Nanobody variants against a DUF2470 domain-containing protein

The target was a DUF2470 domain-containing protein from Actinomycetota, and the sequence used may represent one domain of it. The site was a largely helical surface where charged side chains lay beside hydrophobic and aromatic ones.

Target sequence: MSTPFTPEVVNAIKRHMNDDHSDDALLICKGLGGQPEATGATTTGVDAEAIEFAAVVGGRDVAVRVPWSTTLTERAQVRREVVRLYQEACAALGVPARGEH

Starting nanobody (VHH, 126 residues): EVQLVESGGGVVQPGGSLRLSCAASGFTISHYAMYWYRQAAGIERELIASISKSGRADYVDSVKGRFTISRDNSENTMYLQMNSLRAEDTGLYYCARARDLFRALDPDPSEKDYYWGQGTLVTVSS

Structure prediction before any mutation:
Amino acid sequence: MSTPFTPEVVNAIKRHMNDDHSDDALLICKGLGGQPEATGATTTGVDAEAIEFAAVVGGRDVAVRVPWSTTLTERAQVRREVVRLYQEACAALGVPARGEH
Amino acid sequence: EVQLVESGGGVVQPGGSLRLSCAASGFTISHYAMYWYRQAAGIERELIASISKSGRADYVDSVKGRFTISRDNSENTMYLQMNSLRAEDTGLYYCARARDLFRALDPDPSEKDYYWGQGTLVTVSS
């Protein structure tokens, strides 16, 4: 019953998402997180079951939790699941996915 | 298409300095996280420094305080200023950009997951 992610690992994931992928997190919140009116997103947490965001909606932060497709047991799965969420969000919103250039 | 060209390597005495350049073409450098790797003989490439899309720099412990990564967006060029060089800094230095959007989340990156330059050789010898 141990989490696969240490606080150090969680903080590294959050920092990278927030430094380089805040626009992508916004797409995930809009397309999969039920916040189509969101104008910004911050990654606030990662655990074995989900990734969490604070979405900016109407000038306020709204908590968004988007489940992984499975319970994660290792850090390497995080990238694969984030890619999946990003691609699904783009499809749901009707925008082309980036990342193959 | 995507191309990275390193320059600035050379032979230097311990304690010396070098500035490496990475000229990028085929993409806008400020839109991507960029990386410096080095490879000593017989060893896999190791990450030494990164600069995020927002410009935030990170370093491995062995180079902290001695190396500075930076970029000039108007010249589409990344730099690595290397000071207080040591014999263990000898190696081939590569600049890199990830092929995949979320590559930095992966703890075990593969050389196949990046665009690489040709490398520039740094030799630190007395």

All structures and binding effects described here were computed, and none was measured in an experiment. Residues are numbered sequentially along each chain, not by an antibody scheme.

In the starting model, the binder's CDR2 loop faced target R15, D19 and D20, while CDR3 lay across a patch that included target H16, M17, H21, R79, V82 and Y86. Each variant was made from the best design so far and ranked against it.

Round 1 tested H31D + L101R. Binder H31, in CDR1, had no steady target contact, whereas L101, in CDR3, rested against target H21, Y86 and R98 and made a backbone hydrogen bond to H21. The variant was predicted to bind better, and both changes were carried forward. R101 kept the backbone bond and added a salt bridge to target D24 and a hydrogen bond to Y86, while D31 made no steady contact. The new bonds may have outweighed the nearby like charge of target R98 and two hydrogen bonds lost elsewhere, but neither change was tested alone.

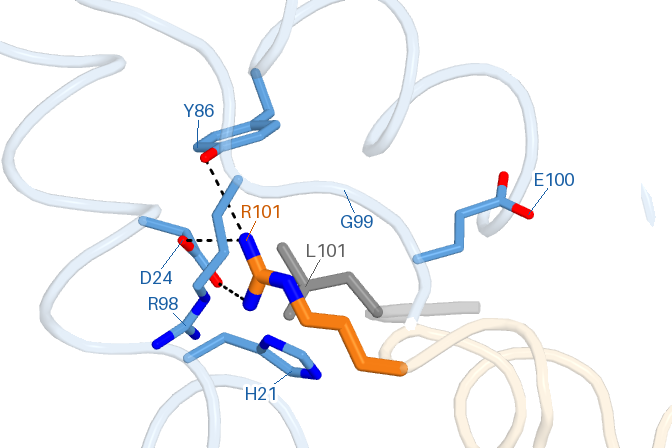
L101R beside target H21, D24, Y86 and R98, with the old side chain in gray, the new one in orange and target residues in blue. Dashes in these pictures mark polar contacts in a single prediction; the text goes by what most predictions agree on, which may be fewer bonds.

Round 2 introduced A33L in CDR1, where the alanine only grazed target D20. This change was expected to enhance affinity greatly and was kept. The leucine itself only brushed target H16 and D20, but binder K53 gained a salt bridge to target D23, and binder S54 gained hydrogen bonds to target D19, including one between backbones. The larger side chain probably acted indirectly, settling CDR2 against this acidic stretch.

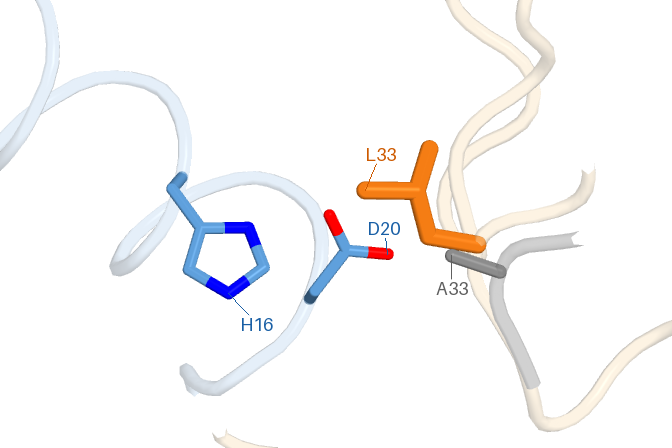
A33L with target H16 and D20.

Round 3 combined D100E + R101Q in CDR3. Binder D100 formed a salt bridge with target R79 while lying near the like-charged target E100, and binder R101 bonded to target H21, D24 and Y86. The pair was predicted to bind far worse and was dropped. The variant could not be placed reliably on the target, so its contacts were unknown. Lengthening one charged side chain and neutralizing the next may have disturbed both salt bridges.

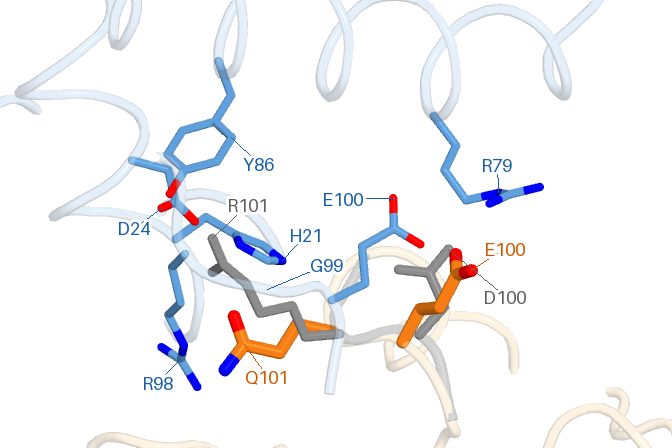
D100E + R101Q laid onto the earlier design's pose, with target H21, D24, R79, Y86 and R98.

In round 4, D100S removed the binder carboxylate that paired with target R79. Binding was predicted to be weaker, so the aspartate stayed. The serine lay against target E100 and made no salt bridge, suggesting that attraction to R79 was worth more than relief from the neighboring negative charge.

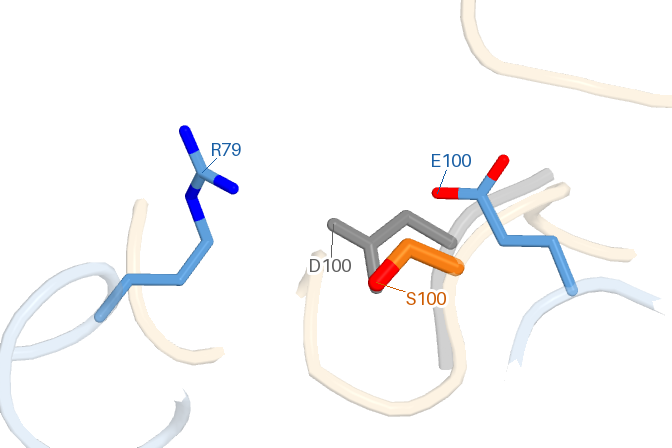
Binder D100S with target R79 and E100.

Round 5 made A104T at a CDR3 alanine that sat against target H16. The change was expected to hurt considerably and was not adopted. Threonine still touched H16 and formed a hydrogen bond to target H21, but binder R101 lost its backbone bond to that same histidine. The branched, polar side chain seemed to gain its bond by displacing a more useful one.

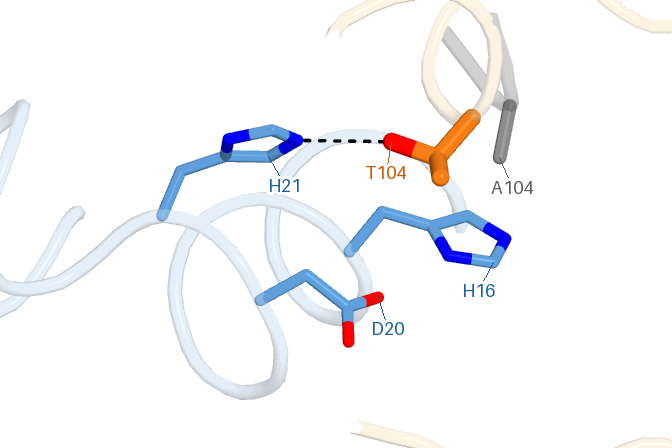
A104T with target H16, D20 and H21.

Round 6 tested F102N. This CDR3 phenylalanine was nestled among target H21, D24, R79, V82, V83 and Y86. The variant was predicted to bind much more weakly, and F102 was retained. No dependable bound arrangement emerged. A small amide would probably leave the space beside the target's valines and tyrosine unfilled, and it is costly to remove from water.

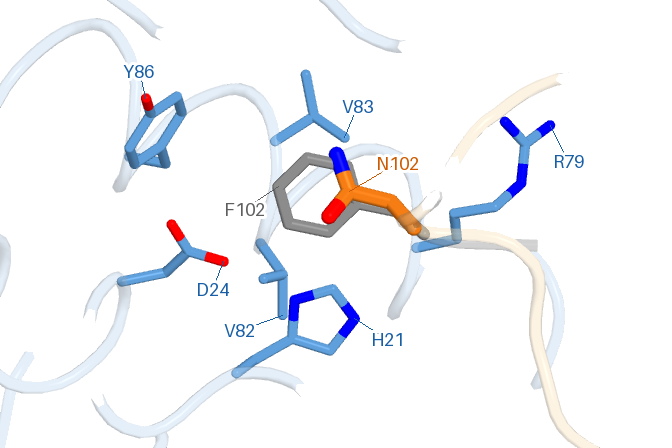
F102N laid onto the earlier design's pose, with target H21, D24, R79, V82, V83 and Y86.

Round 7 exchanged the same ring, with its contacts to target H21, V82, V83 and Y86, for an aliphatic side chain through F102I. A large reduction in affinity was expected, and the change was set aside. Again the binder's placement was uncertain. Hydrophobicity alone was apparently insufficient, perhaps because the shorter, branched isoleucine lacks the reach and flat face of a ring.

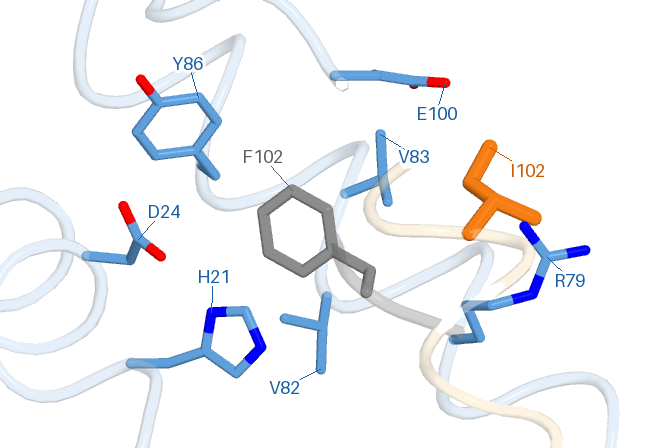
F102I laid onto the earlier design's pose, with target H21, R79, V82, V83 and Y86.

Round 8 paired R56S + R103L. Binder R56, in CDR2, lay against target R15 and formed a salt bridge with D19, while R103, in CDR3, leaned on target R79 despite their like charges. Together the changes were predicted to make binding far worse, and neither was kept. S56 and L103 scarcely reached D19 and R79, respectively. Binder K53 traded its salt bridge to target D23 for a hydrogen bond to the backbone of D20, and binder S54 lost packing and a hydrogen bond to D19. A looser CDR2 was a plausible cause, though the two changes' shares could not be separated.

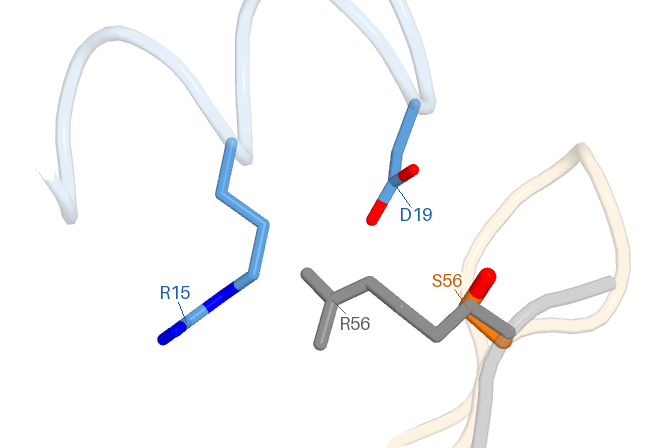
R56S with target R15 and D19.

Round 9 examined R101Q alone, at the arginine that bonded to target H21, D24 and Y86 and touched R98. It was expected to reduce affinity sharply and was discarded. Glutamine preserved the backbone bond to H21 and hydrogen-bonded to R98, but gave up the bonds to D24 and Y86. The CDR2 bonds gained in round 2 also disappeared. Pairing a positive charge with D24 thus appeared to matter more than avoiding repulsion from R98.

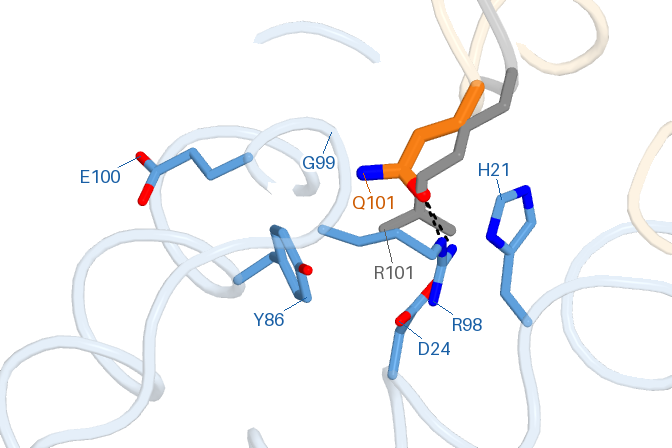
R101Q with target H21, D24, Y86 and R98.

In round 10, R103S shortened the binder arginine that lay alongside target R79. The variant was predicted to bind far more weakly, leaving the best design so far unchanged. Serine made only marginal contact with R79, and binder K53 and S54 lost their bonds to target D23 and D19. Since similar losses accompanied R103L in round 8, the arginine may have supported the binder's overall seating, an effect its own contacts would not have suggested.

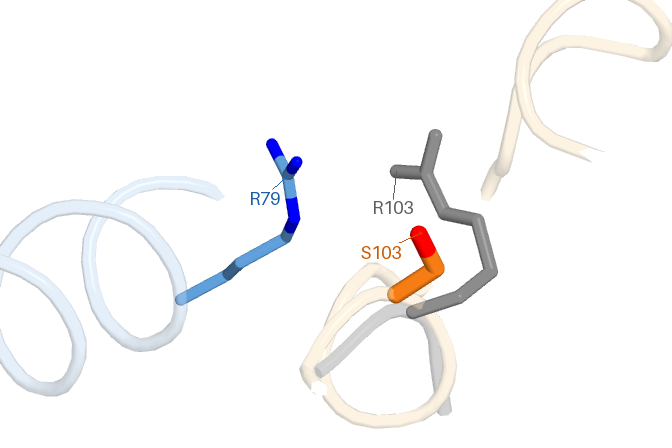
R103S with target R79.

Round 11 applied F102E to the ring enclosed by target H21, D24, R79, V82, V83 and Y86. This was expected to hurt greatly and was not carried forward. The model gave no trustworthy placement. Although R79 offered a possible partner, a carboxylate would probably be poorly accommodated beside the valines and the acidic D24.

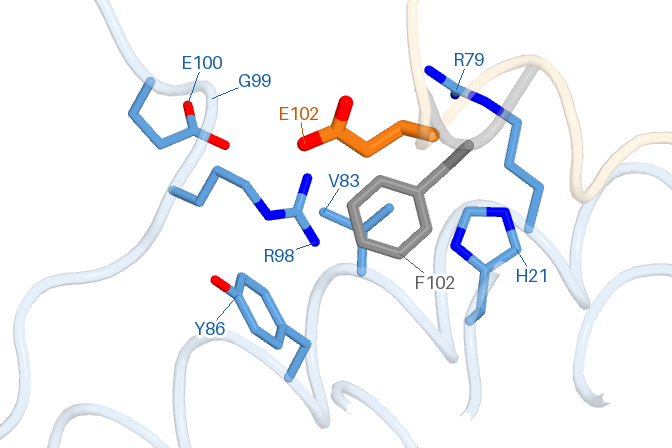
F102E with target H21, R79, V83 and Y86.

Round 12 made S52A in CDR2, where the serine rested against target D19. The variant was predicted to bind more tightly and became the best design so far. Alanine touched the same residue, so the contacts did not explain the gain. One possibility was that it avoided burying a hydroxyl that made no hydrogen bond to the target.

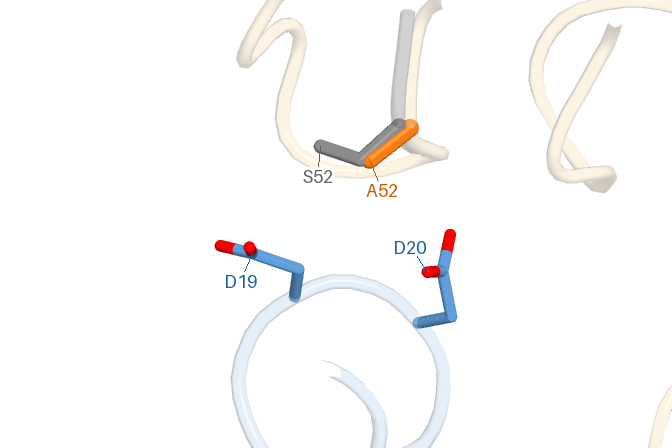
S52A with target D19 and D20.

Round 13 tested D31Y + F102Q. Binder D31 only skimmed target R98, while F102 retained its broad contact with target H21, D24, R79, V82, V83 and Y86. Much worse binding was predicted, and both changes were dropped. No reliable complex was obtained. Loss of the ring would fit the other results at position 102, but the effect of D31Y remained unknown.

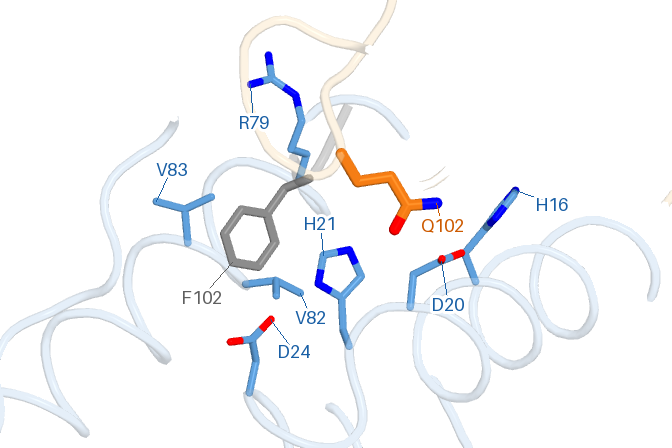
F102Q laid onto the earlier design's pose, with target H21, D24, R79, V82 and V83.

Round 14 introduced L105I at a CDR3 leucine in contact with target I13, H16, M17, R79 and V82. Predicted binding was about the same, and leucine was retained. Isoleucine kept these neighbors, reached target V78 and made a backbone hydrogen bond to R75, while nearby binder residues gained some contacts and lost others. This largely hydrophobic patch seemed to accept either isomer.

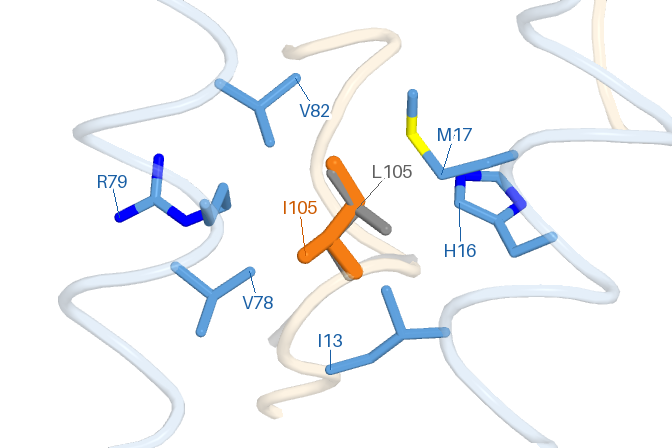
L105I with target I13, H16, M17, V78, R79 and V82.

In round 15, R101K placed a different positive side chain at the position bonded to target H21, D24 and Y86. The change was expected to reduce affinity, so arginine stayed. Lysine reproduced those bonds and added one to the backbone of target R98, although binder F102 lost contact with target R79. The contacts did not clearly account for the decline. Arginine's broad guanidinium group may have fitted better, while the retained charge could explain why lysine cost less than glutamine had.

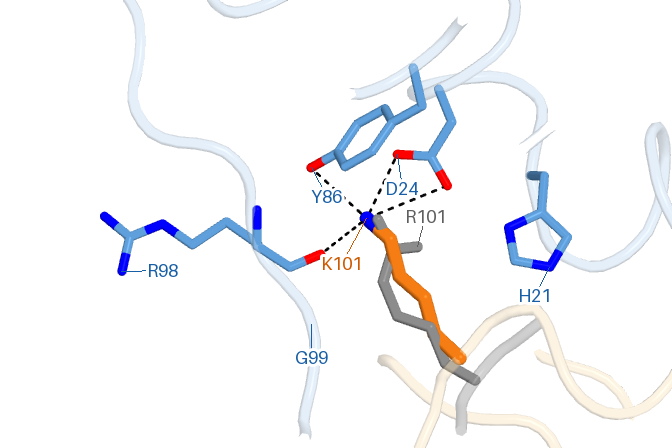
R101K with target H21, D24, Y86 and R98.

Round 16 tested A98L near the base of the binder's CDR3, where the alanine had no persistent contact with the target. It was expected to help and was adopted. Leucine made no steady contact either, but binder D58 gained a salt bridge with target R15, a pairing also seen in the starting model. The effect was presumably indirect, perhaps through firmer packing beneath the loop.

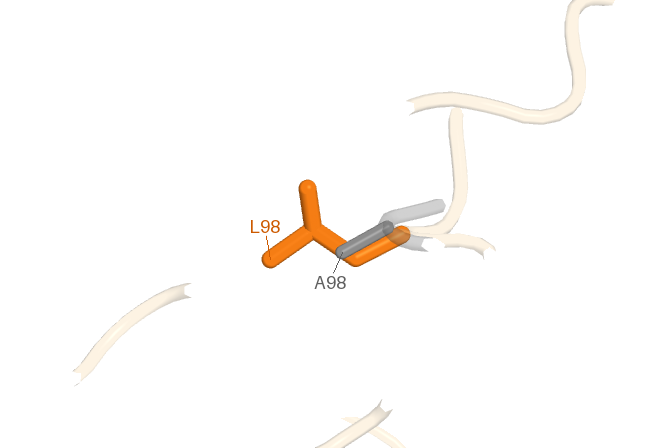
Binder A98L, with no target residue close enough to be drawn.

The best design overall carried H31D + A33L + S52A + A98L + L101R. It was predicted to bind far better than the starting nanobody, and its interface was modelled with confidence.

Final sequence: EVQLVESGGGVVQPGGSLRLSCAASGFTISDYLMYWYRQAAGIERELIASIAKSGRADYVDSVKGRFTISRDNSENTMYLQMNSLRAEDTGLYYCARLRDRFRALDPDPSEKDYYWGQGTLVTVSS

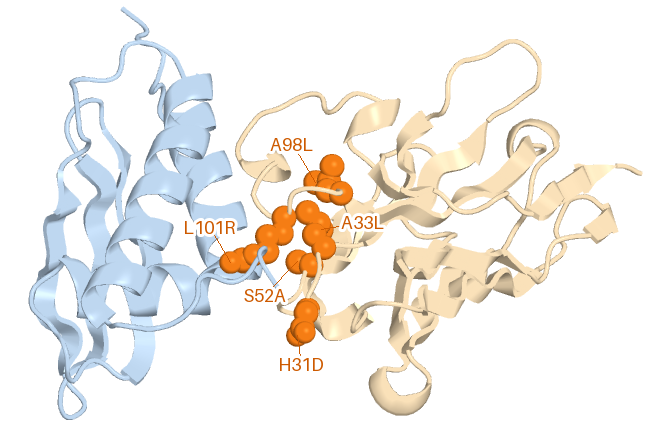
The whole final complex, with the target in pale blue, the binder in pale orange and side chains that differ from the start as orange spheres.

The predictions favored a binder whose CDR3 combined a hydrophobic center with complementary charges around it. Position 102 called for phenylalanine against target H21, V82, V83 and Y86, position 105 accepted leucine or isoleucine near target M17, and position 104 did better with a small alanine than with threonine. Aspartate at 100 paired with target R79, and arginine at 101 paired with target D24. Arginine was also preferred at 103, although it had no steady contact in the final model. CDR2 supplied the other main part of the interface, with binder K53, S54 and D58 bonding to target D23, D19 and R15, respectively, and alanine favored over serine at 52. Leucines at 33 and 98 were favored despite little or no target contact, possibly as supports for the loops.

The predictions argued against replacing the ring at 102, removing the charge at 100 or 101, substituting lysine at 101, or shortening R103 to relieve an apparent repulsion. They also cautioned against judging a change by its new hydrogen bonds alone, since several disfavored variants gained one while giving up established contacts elsewhere.